# Side-chain substitutions in a minibinder against a phosphopantetheine-binding protein

The target is a phosphopantetheine-binding protein from Betaproteobacteria.

Target sequence: MSSLPALQELIHSKFGIDAATLQPDTSMRESGFDSLALVEFVFAVEDQFGISVPDDNTSIDTLAEFAAVVDRLVADKQAAA

Starting binder sequence: SSPRFERMKRLLLQLGMEVEEKEVEVRGIPYNVLIMTDMGIISYFFDPVDPSLRGKAIVLRFDENDRVVERRAEGEGVEIPSREEVDEKIRAVQ

Predicted structure:
């Protein structure tokens, strides 16, 4: 199950941005996300999915990239349970 | 400082931000504060020093015209400083 729809909902609820404006492959920084907003989004994602995103993922800049990382981490968490 | 505060600082530095760190007191409560400017927005992240208040952070963000971009507190009973308090307590460097 892809996390992308949940990430789109989270962006909408936290930042007021809908999917028509922030498409999965659209640069978040070019869409107005400054560095603090991106870090805050990482934390919101971690809280919602119960995961820890490794610090070396600082190059993530699209919802599609976030979804790929989240899907992998969620799968790893479920396999370890 | 909290693990979240330290990680936020680390991630911001990895993103190439110039991050300033200060200790201030807001209405009797001491905070560690991260200060940064990116894309014309100045941001203040307040993290309480007291472990019993962990999780009660404050975020204040202002644009180039000093208009509020974001003003929120995490947790109940958290008093958010006014813009004037931020200027006096954080920008008053001697």
């Amino acid at each position: 199950m892809s996390s992308l729809p949940a990430l789109q909902e989270l962006i909408h609820s936290k930042f007021g941005i809908d999917a028509a404006t922030l498409q999965p492959d659209t640069s978040m920084r070019e869409s107005g996300f400054d560095s603090l907003a991106l870090v805050e989004f990482v934390f919101a994602v971690e809280d919602q999915f119960g995961i820890s995103v490794p610090d070396d993922n600082t190059s993530i800049d699209t919802l599609a990239e976030f979804a790929a990382v989240v899907d992998r981490l969620v799968a790893d968490k479920q396999a370890a349970a | 400082s909290s693990p979240r505060f330290e990680r936020m600082k680390r991630l911001l530095l990895q993103l190439g931000m110039e991050v300033e760190e200060k200790e201030v007191e807001v209405r009797g409560i001491p905070y560690n504060v991260l200060i940064m400017t990116d894309m014309g927005i100045i941001s203040y992240f307040f993290d309480p020093v007291d472990p019993s208040l962990r999780g009660k952070a404050i975020v204040l963000r202002f644009d180039e015209n000093d208009r509020v971009v974001e003003r929120r507190a995490e947790g109940e009973g958290v008093e958010i400083p006014s813009r004037e308090e931020v200027d006096e307590k954080i920008r008053a460097v001697q």

All structures and outcomes described here are computed predictions, plausible but untested by experiment.

## Step 1

After M36Q, I41V, F45K and R61D, the predicted interface is far less stable than that of the starting design, which remains the parent. All these positions lie on binder strands. Arg61 forms a salt bridge with target Asp34 and rests against Leu36, whereas Asp61 has no lasting contact, and Gln36 only grazes the target leucine that Met36 covers. Val41, like Ile41, is marginal to the interface. A new salt bridge from Lys45 to target Glu40 apparently cannot offset the losses.

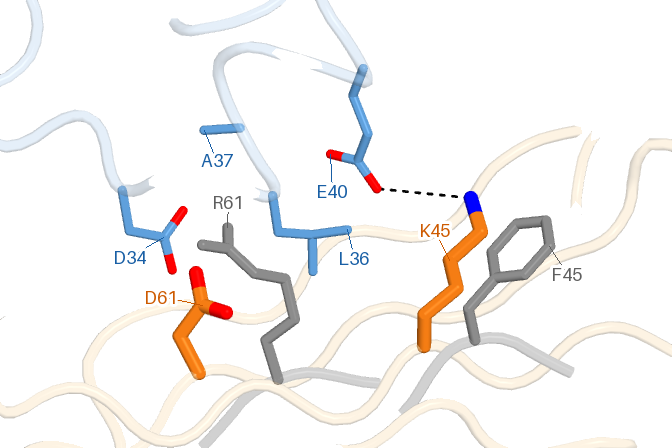
R61D and F45K beside target Asp34, Leu36 and Glu40, with old side chains in gray, new ones in orange and target residues in blue. Each close-up shows one of several predicted models, with close polar atoms joined by dashes; a bond that most other predictions lack is treated as absent in the text.

## Step 2

With L11F and R61W in place, predicted binding falls, and the parent is kept. On the binder's first helix, Phe11 retains the leucine's contacts with target Val39, Phe43 and Asp55 and adds Val42 and Val53. Trp61 lies against target Ala37, giving up Asp34 and Leu36, while binder Arg72 loses its salt bridge to target Glu40. The lost charge pairing may outweigh the added packing.

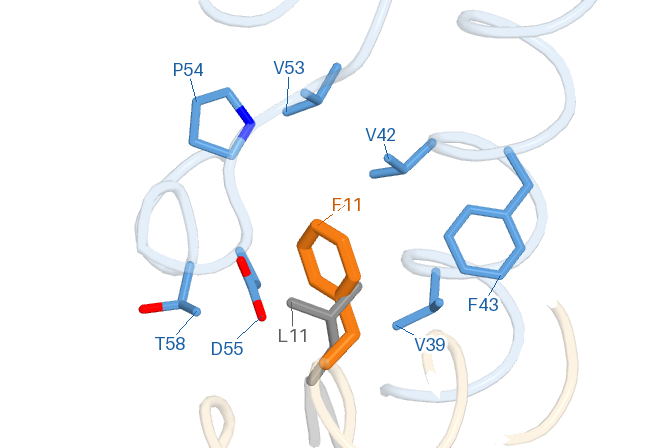
L11F among target Val39, Val42, Phe43, Val53 and Asp55.

## Step 3

With M8I and D38K, the binder's modelled hold on the target loosens greatly, and neither substitution is retained. The variant cannot be placed reliably on the target. In the parent, Met8 of the first helix meets target Leu36 and Phe43, while Asp38 of the second strand pairs with target Arg29 and hydrogen-bonds to the backbone and side chain of Ser35. Lysine would probably repel Arg29 and cannot accept those hydrogen bonds, although the branched Ile8 may also fit poorly.

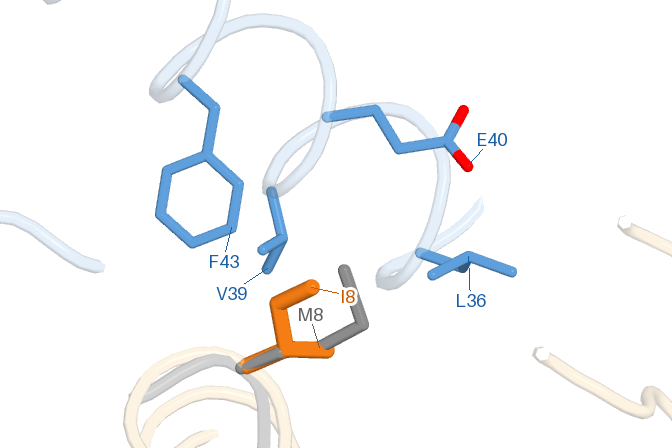
M8I beside target Leu36, Val39, Glu40 and Phe43.

## Step 4

The predicted affinity conferred by Q14L and L15S exceeds that of the parent, and this variant becomes the new parent. On the first helix, Gln14 lies against target Thr58, whereas Leu14 meets Asp55. Binder Leu15 contacts target Ser35 and Thr58, but the smaller Ser15 only brushes Thr58. These contacts do not readily explain the gain. Exchanging the polar and nonpolar positions may suit this edge of the site, but neither substitution can be credited alone.

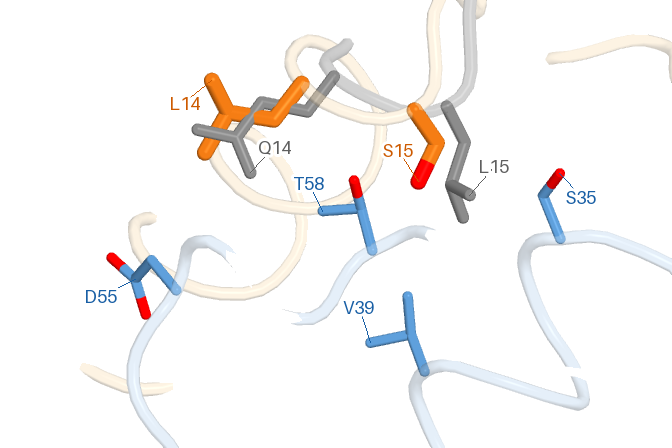
Q14L and L15S near target Ser35, Val39, Asp55 and Thr58.

## Step 5

Relative to the parent, R4Y, L11K, L12A and D38N are predicted to be highly detrimental to binding, and they are discarded. No dependable bound arrangement emerges. On the parent's first helix, Arg4 pairs with target Glu40, and Leu11 and Leu12 both cover target Val39. The variant removes the arginine's charge, introduces lysine at a nonpolar contact and shortens its neighbor. Asn38 also lacks the charge to pair with target Arg29. Any of these changes could contribute.

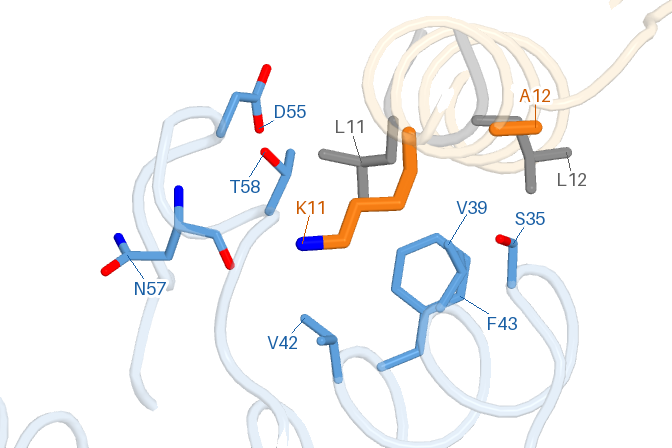
L11K and L12A laid onto the parent's pose, near target Ser35, Val39, Phe43 and Asp55.

## Step 6

With L14Q, L34H, R61K and V69I, computed binding weakens sharply, so the parent stands. The variant's position on the target is uncertain. Gln14 reverses part of step 4, removing the leucine beside target Asp55. Lys61 keeps a positive charge but may not reproduce arginine's geometry against target Asp34. Binder strand residues Leu34 and Val69 have no persistent target contact, so any effect there probably passes through the binder's fold.

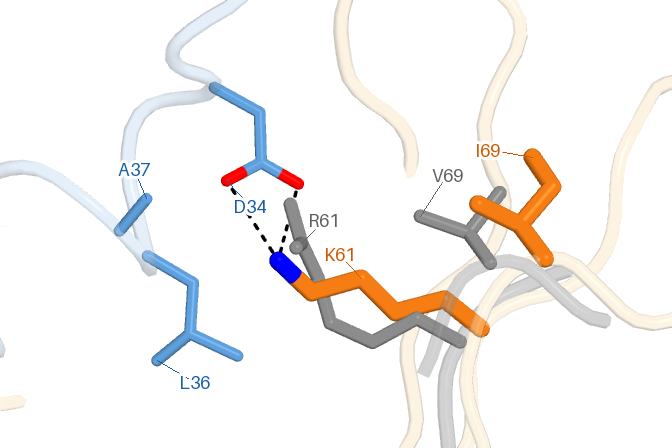
R61K and V69I with target Asp34, Leu36 and Ala37.

## Step 7

The modelled interface after M17D and S43T is less stable, and the pair is not carried forward. In a binder loop, Asp17 replaces methionine's packing against target Ser35 with a hydrogen bond. On the third strand, Thr43 skims target Asp34 and Leu36 much as serine does. Elsewhere, binder Met39 loses target Phe33, although binder Arg4 gains a salt bridge to Asp47. The new hydrogen bond may not repay the cost of stripping water from a carboxylate.

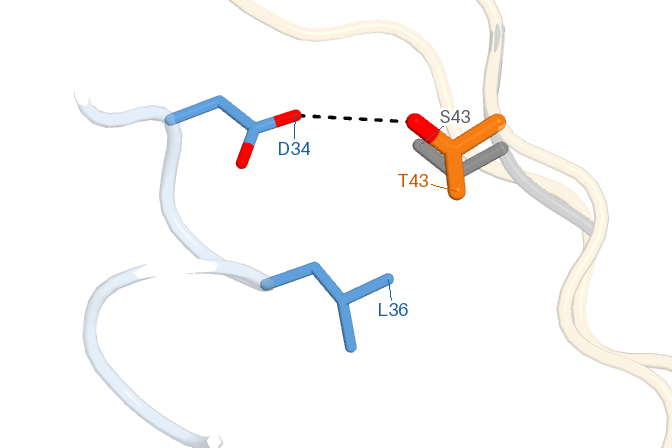
S43T next to target Asp34 and Leu36.

## Step 8

With M17I, E20L, A57S and E76P in place, predicted binding rises, and all four join the parent. Ile17 touches target Ser35 more lightly than methionine does. Position 20 on the first strand and loop positions 57 and 76 have no sustained target contact before or after. However, binder Ser15 now hydrogen-bonds to target Ser35, Leu12 reaches target Leu36, and Arg4 pairs with target Asp47. The gain may reflect better seating of the first helix, though its source is not isolated.

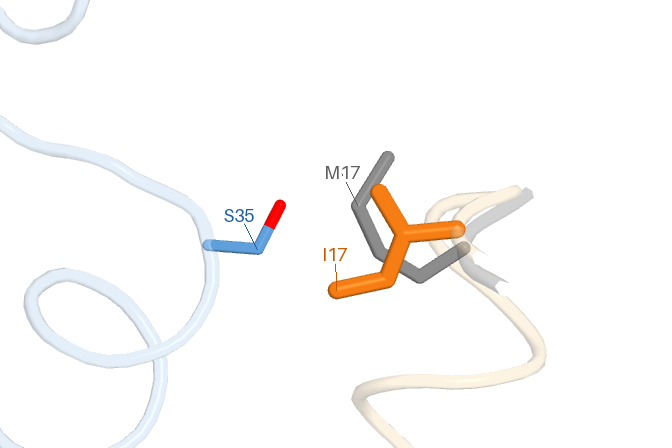
M17I beside target Ser35.

## Step 9

With F45T and R61I, the binder's predicted hold loosens markedly, leaving the parent unchanged. Phe45 only grazes target Glu40, whereas Arg61 forms a salt bridge with target Asp34. Both replacements make just glancing contact with target Leu36, and the contacts newly gained by binder Leu12 and Ser15 disappear. Loss of the charge pair is a plausible cause, and removing the aromatic ring may also disturb the binder's internal packing.

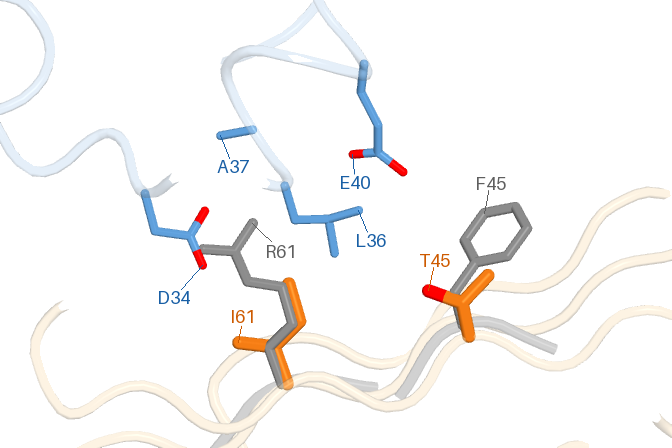
R61I and F45T near target Asp34, Leu36, Ala37 and Glu40.

## Step 10

The expected affinity with R27N and F45P trails far behind that of the parent, and both are dropped. The model finds no trustworthy placement for this variant. In the parent, loop residue Arg27 has no regular target partner and Phe45 scarcely reaches target Glu40, so direct contacts explain little. Proline lacks a backbone amide hydrogen and restricts backbone angles, which could distort the third strand.

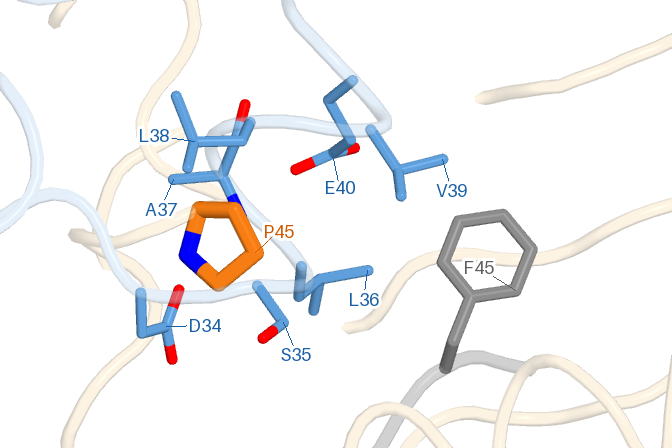
F45P laid onto the parent's pose, with target residues Asp34 through Glu40.

## Step 11

Together, L11V, L14M, M39F and R61M are expected to be strongly detrimental relative to the parent, which is retained. The binder shifts on the target. Val11 exchanges target Asp55 for Val42. Met14, replacing a leucine that by now rests on target Thr58, reaches Val53 and Phe66 and forms backbone hydrogen bonds with Thr58 and Ser59.

Binder loop residue Met39 spans target Arg29, Gly32, Phe33 and Asp34, but Phe39 meets only Arg29 and Glu30. Met61 touches target Asp34 and Leu36 without a salt bridge. The new contacts seem a poor exchange for the parent's fit around Asp34.

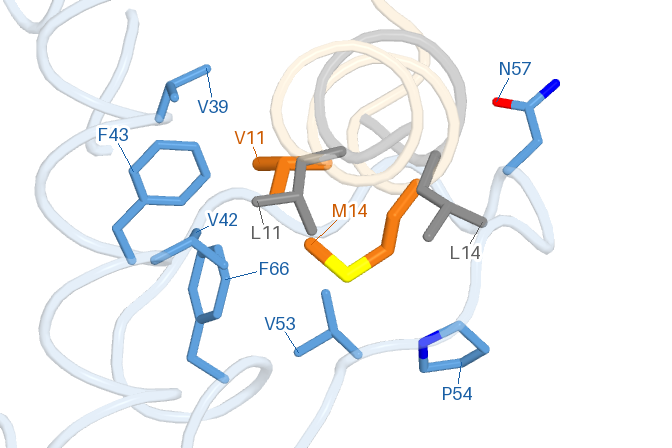
L14M and L11V near target Val39, Phe43, Val53 and Phe66, with the old binder laid onto the new pose.

## Step 12

With R7V, M8F, L11G and M36W, predicted binding weakens severely, and the parent stays. No credible complex is obtained. On the parent's first helix, Arg7 lies against target Phe43, pairs with Glu46 and Asp55, and hydrogen-bonds to the backbone of Val53. Valine cannot supply these polar interactions. Gly11 removes a packing side chain and may destabilize the helix, while Phe8 and Trp36 could crowd target Leu36, which the flexible methionines accommodate.

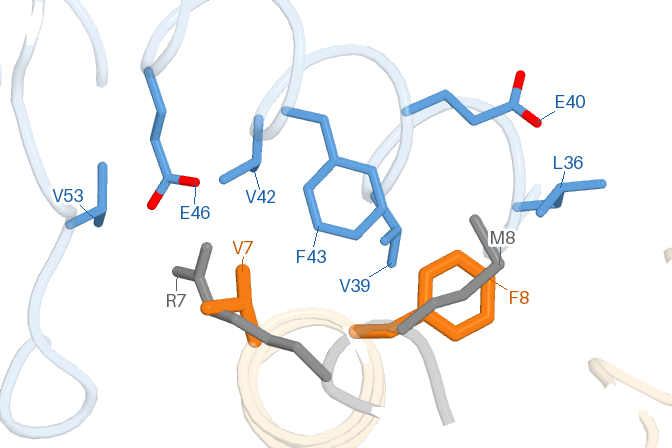
M8F and R7V facing target Leu36, Val39, Phe43, Glu46 and Val53.

## Step 13

After F45P and R54A, the computed interface is much less stable, and neither substitution is adopted. The bound geometry is again unresolved. Binder Arg54 sits in a loop without a consistent target contact, and Phe45 is peripheral to the site. Since Pro45 gives the same result as in step 10 with a different companion, disruption of the strand becomes the more likely explanation.

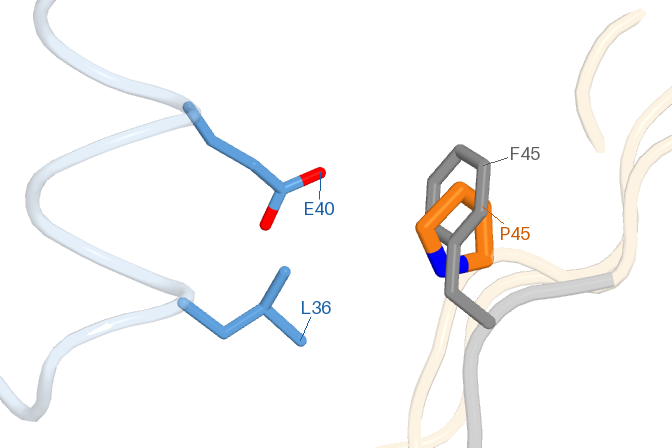
F45P laid onto the parent's pose, beside target Leu36 and Glu40.

## Step 14

With F45P and D87E in place, modelled binding falls steeply, and the parent is kept. Pro45 loses the slight contact with target Glu40, and position 87, on the binder's second helix, engages the target in neither form. Yet the binder moves: Met8 leaves target Leu36 and Val39, and Leu11 trades target Asp55 for Val42. Because D87E is conservative, this supports the inference that Phe45 helps maintain the shape of the binding face.

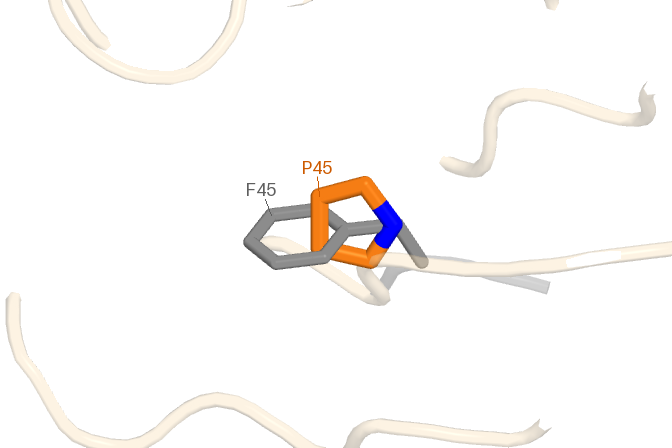
F45P with the old binder laid onto the new pose and no target residue near enough to draw.

## Step 15

With R4W, R10N, M39W and F45K, the predicted hold on the target loosens greatly, and the set is discarded. On the first helix, Trp4 keeps contact with target Phe43 but forfeits the salt bridge to Asp47, and Asn10 forfeits that to target Asp55. Trp39 retains target Arg29 and Asp34 but loses Gly32 and Phe33, suggesting that a rigid ring follows this loop less well than methionine. As in step 1, Lys45 pairs with target Glu40 without rescuing the variant.

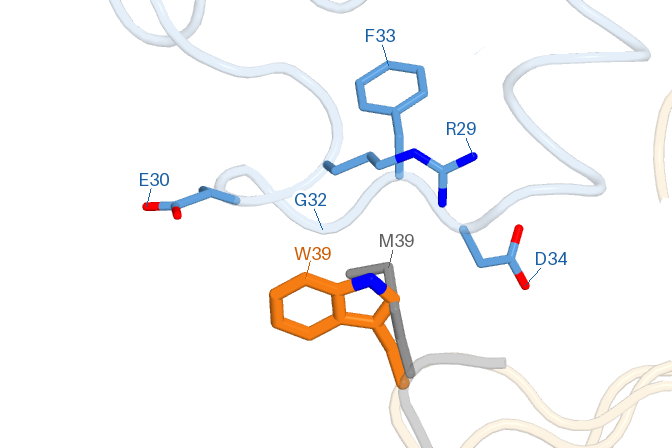
M39W against target Arg29, Glu30, Gly32, Phe33 and Asp34.

## Step 16

The computed affinity conferred by M8Y and D38Y is far below that of the parent, which remains in place. Tyr8 keeps target Val39 and Phe43 and hydrogen-bonds to Glu40, but leaves Leu36. Tyr38 reaches that leucine and still bonds to the backbone of target Ser35, yet loses the bond to its side chain and the salt bridge to Arg29. As in steps 3 and 5, loss of the compact carboxylate may matter, though it is never changed alone.

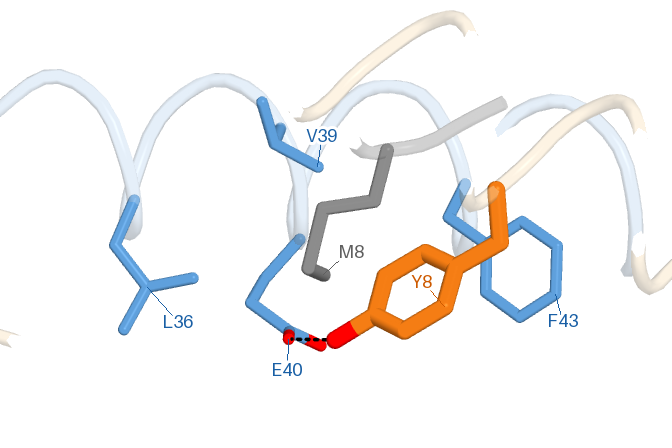
M8Y among target Leu36, Val39, Glu40 and Phe43.

## Step 17

Relative to the parent, K22V and V24I are predicted to be very detrimental to binding, and neither is retained. Both positions lie on the binder's first strand, without stable target contacts before or after. Nevertheless, binder Leu12 loses target Leu36, Ser15 loses its hydrogen bond to target Ser35, and Met39 loses target Arg29. An indirect change in the fold is possible, but the contacts do not establish why the penalty is so large.

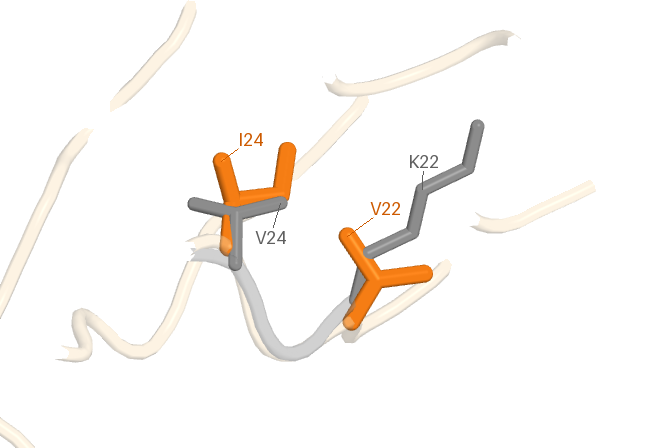
K22V and V24I with the old binder laid onto the new pose and no target residue within drawing range.

## The final design and the target's preferences

The best design is the one from step 8, which carries Q14L, L15S, M17I, E20L, A57S and E76P and is predicted to bind far better than the starting design.

Final binder sequence: SSPRFERMKRLLLLSGIEVLEKEVEVRGIPYNVLIMTDMGIISYFFDPVDPSLRGKSIVLRFDENDRVVERRAEGPGVEIPSREEVDEKIRAVQ

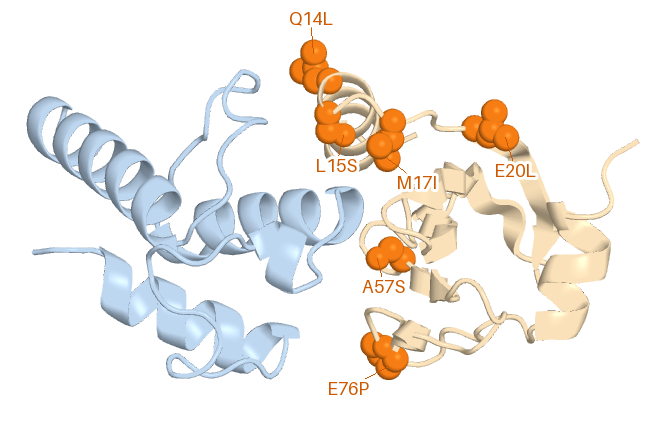
The whole final complex, with the target in pale blue, the binder in pale orange and side chains that differ from the start as orange spheres.

The predictions favor a nonpolar center, in which binder Met8, Leu11, Leu12 and Met36 cover target Leu36, Val39 and Phe43. Around it they favor arginines facing the target's acidic residues: Arg4 with Asp47, Arg7 with Glu46 and Asp55, Arg10 with Asp55, Arg61 with Asp34, and Arg72 with Glu40. The target segment from Arg29 to Ser35 appears best served by a short acidic side chain at binder position 38 and a flexible methionine at 39. At the edge of the site, the preferred binder combines nonpolar residues at 14 and 17 with a small hydrogen-bonding residue at 15.

The predictions disfavor new aromatic rings at binder positions 8, 11, 36 and 39, replacement of Asp38 or Arg61, and loss of Phe45, notably to proline. Positions away from the target cannot be assumed free to vary. Since every step combines substitutions, these assignments remain inferences, but both predicted gains leave the central nonpolar and charged residues intact while altering the periphery.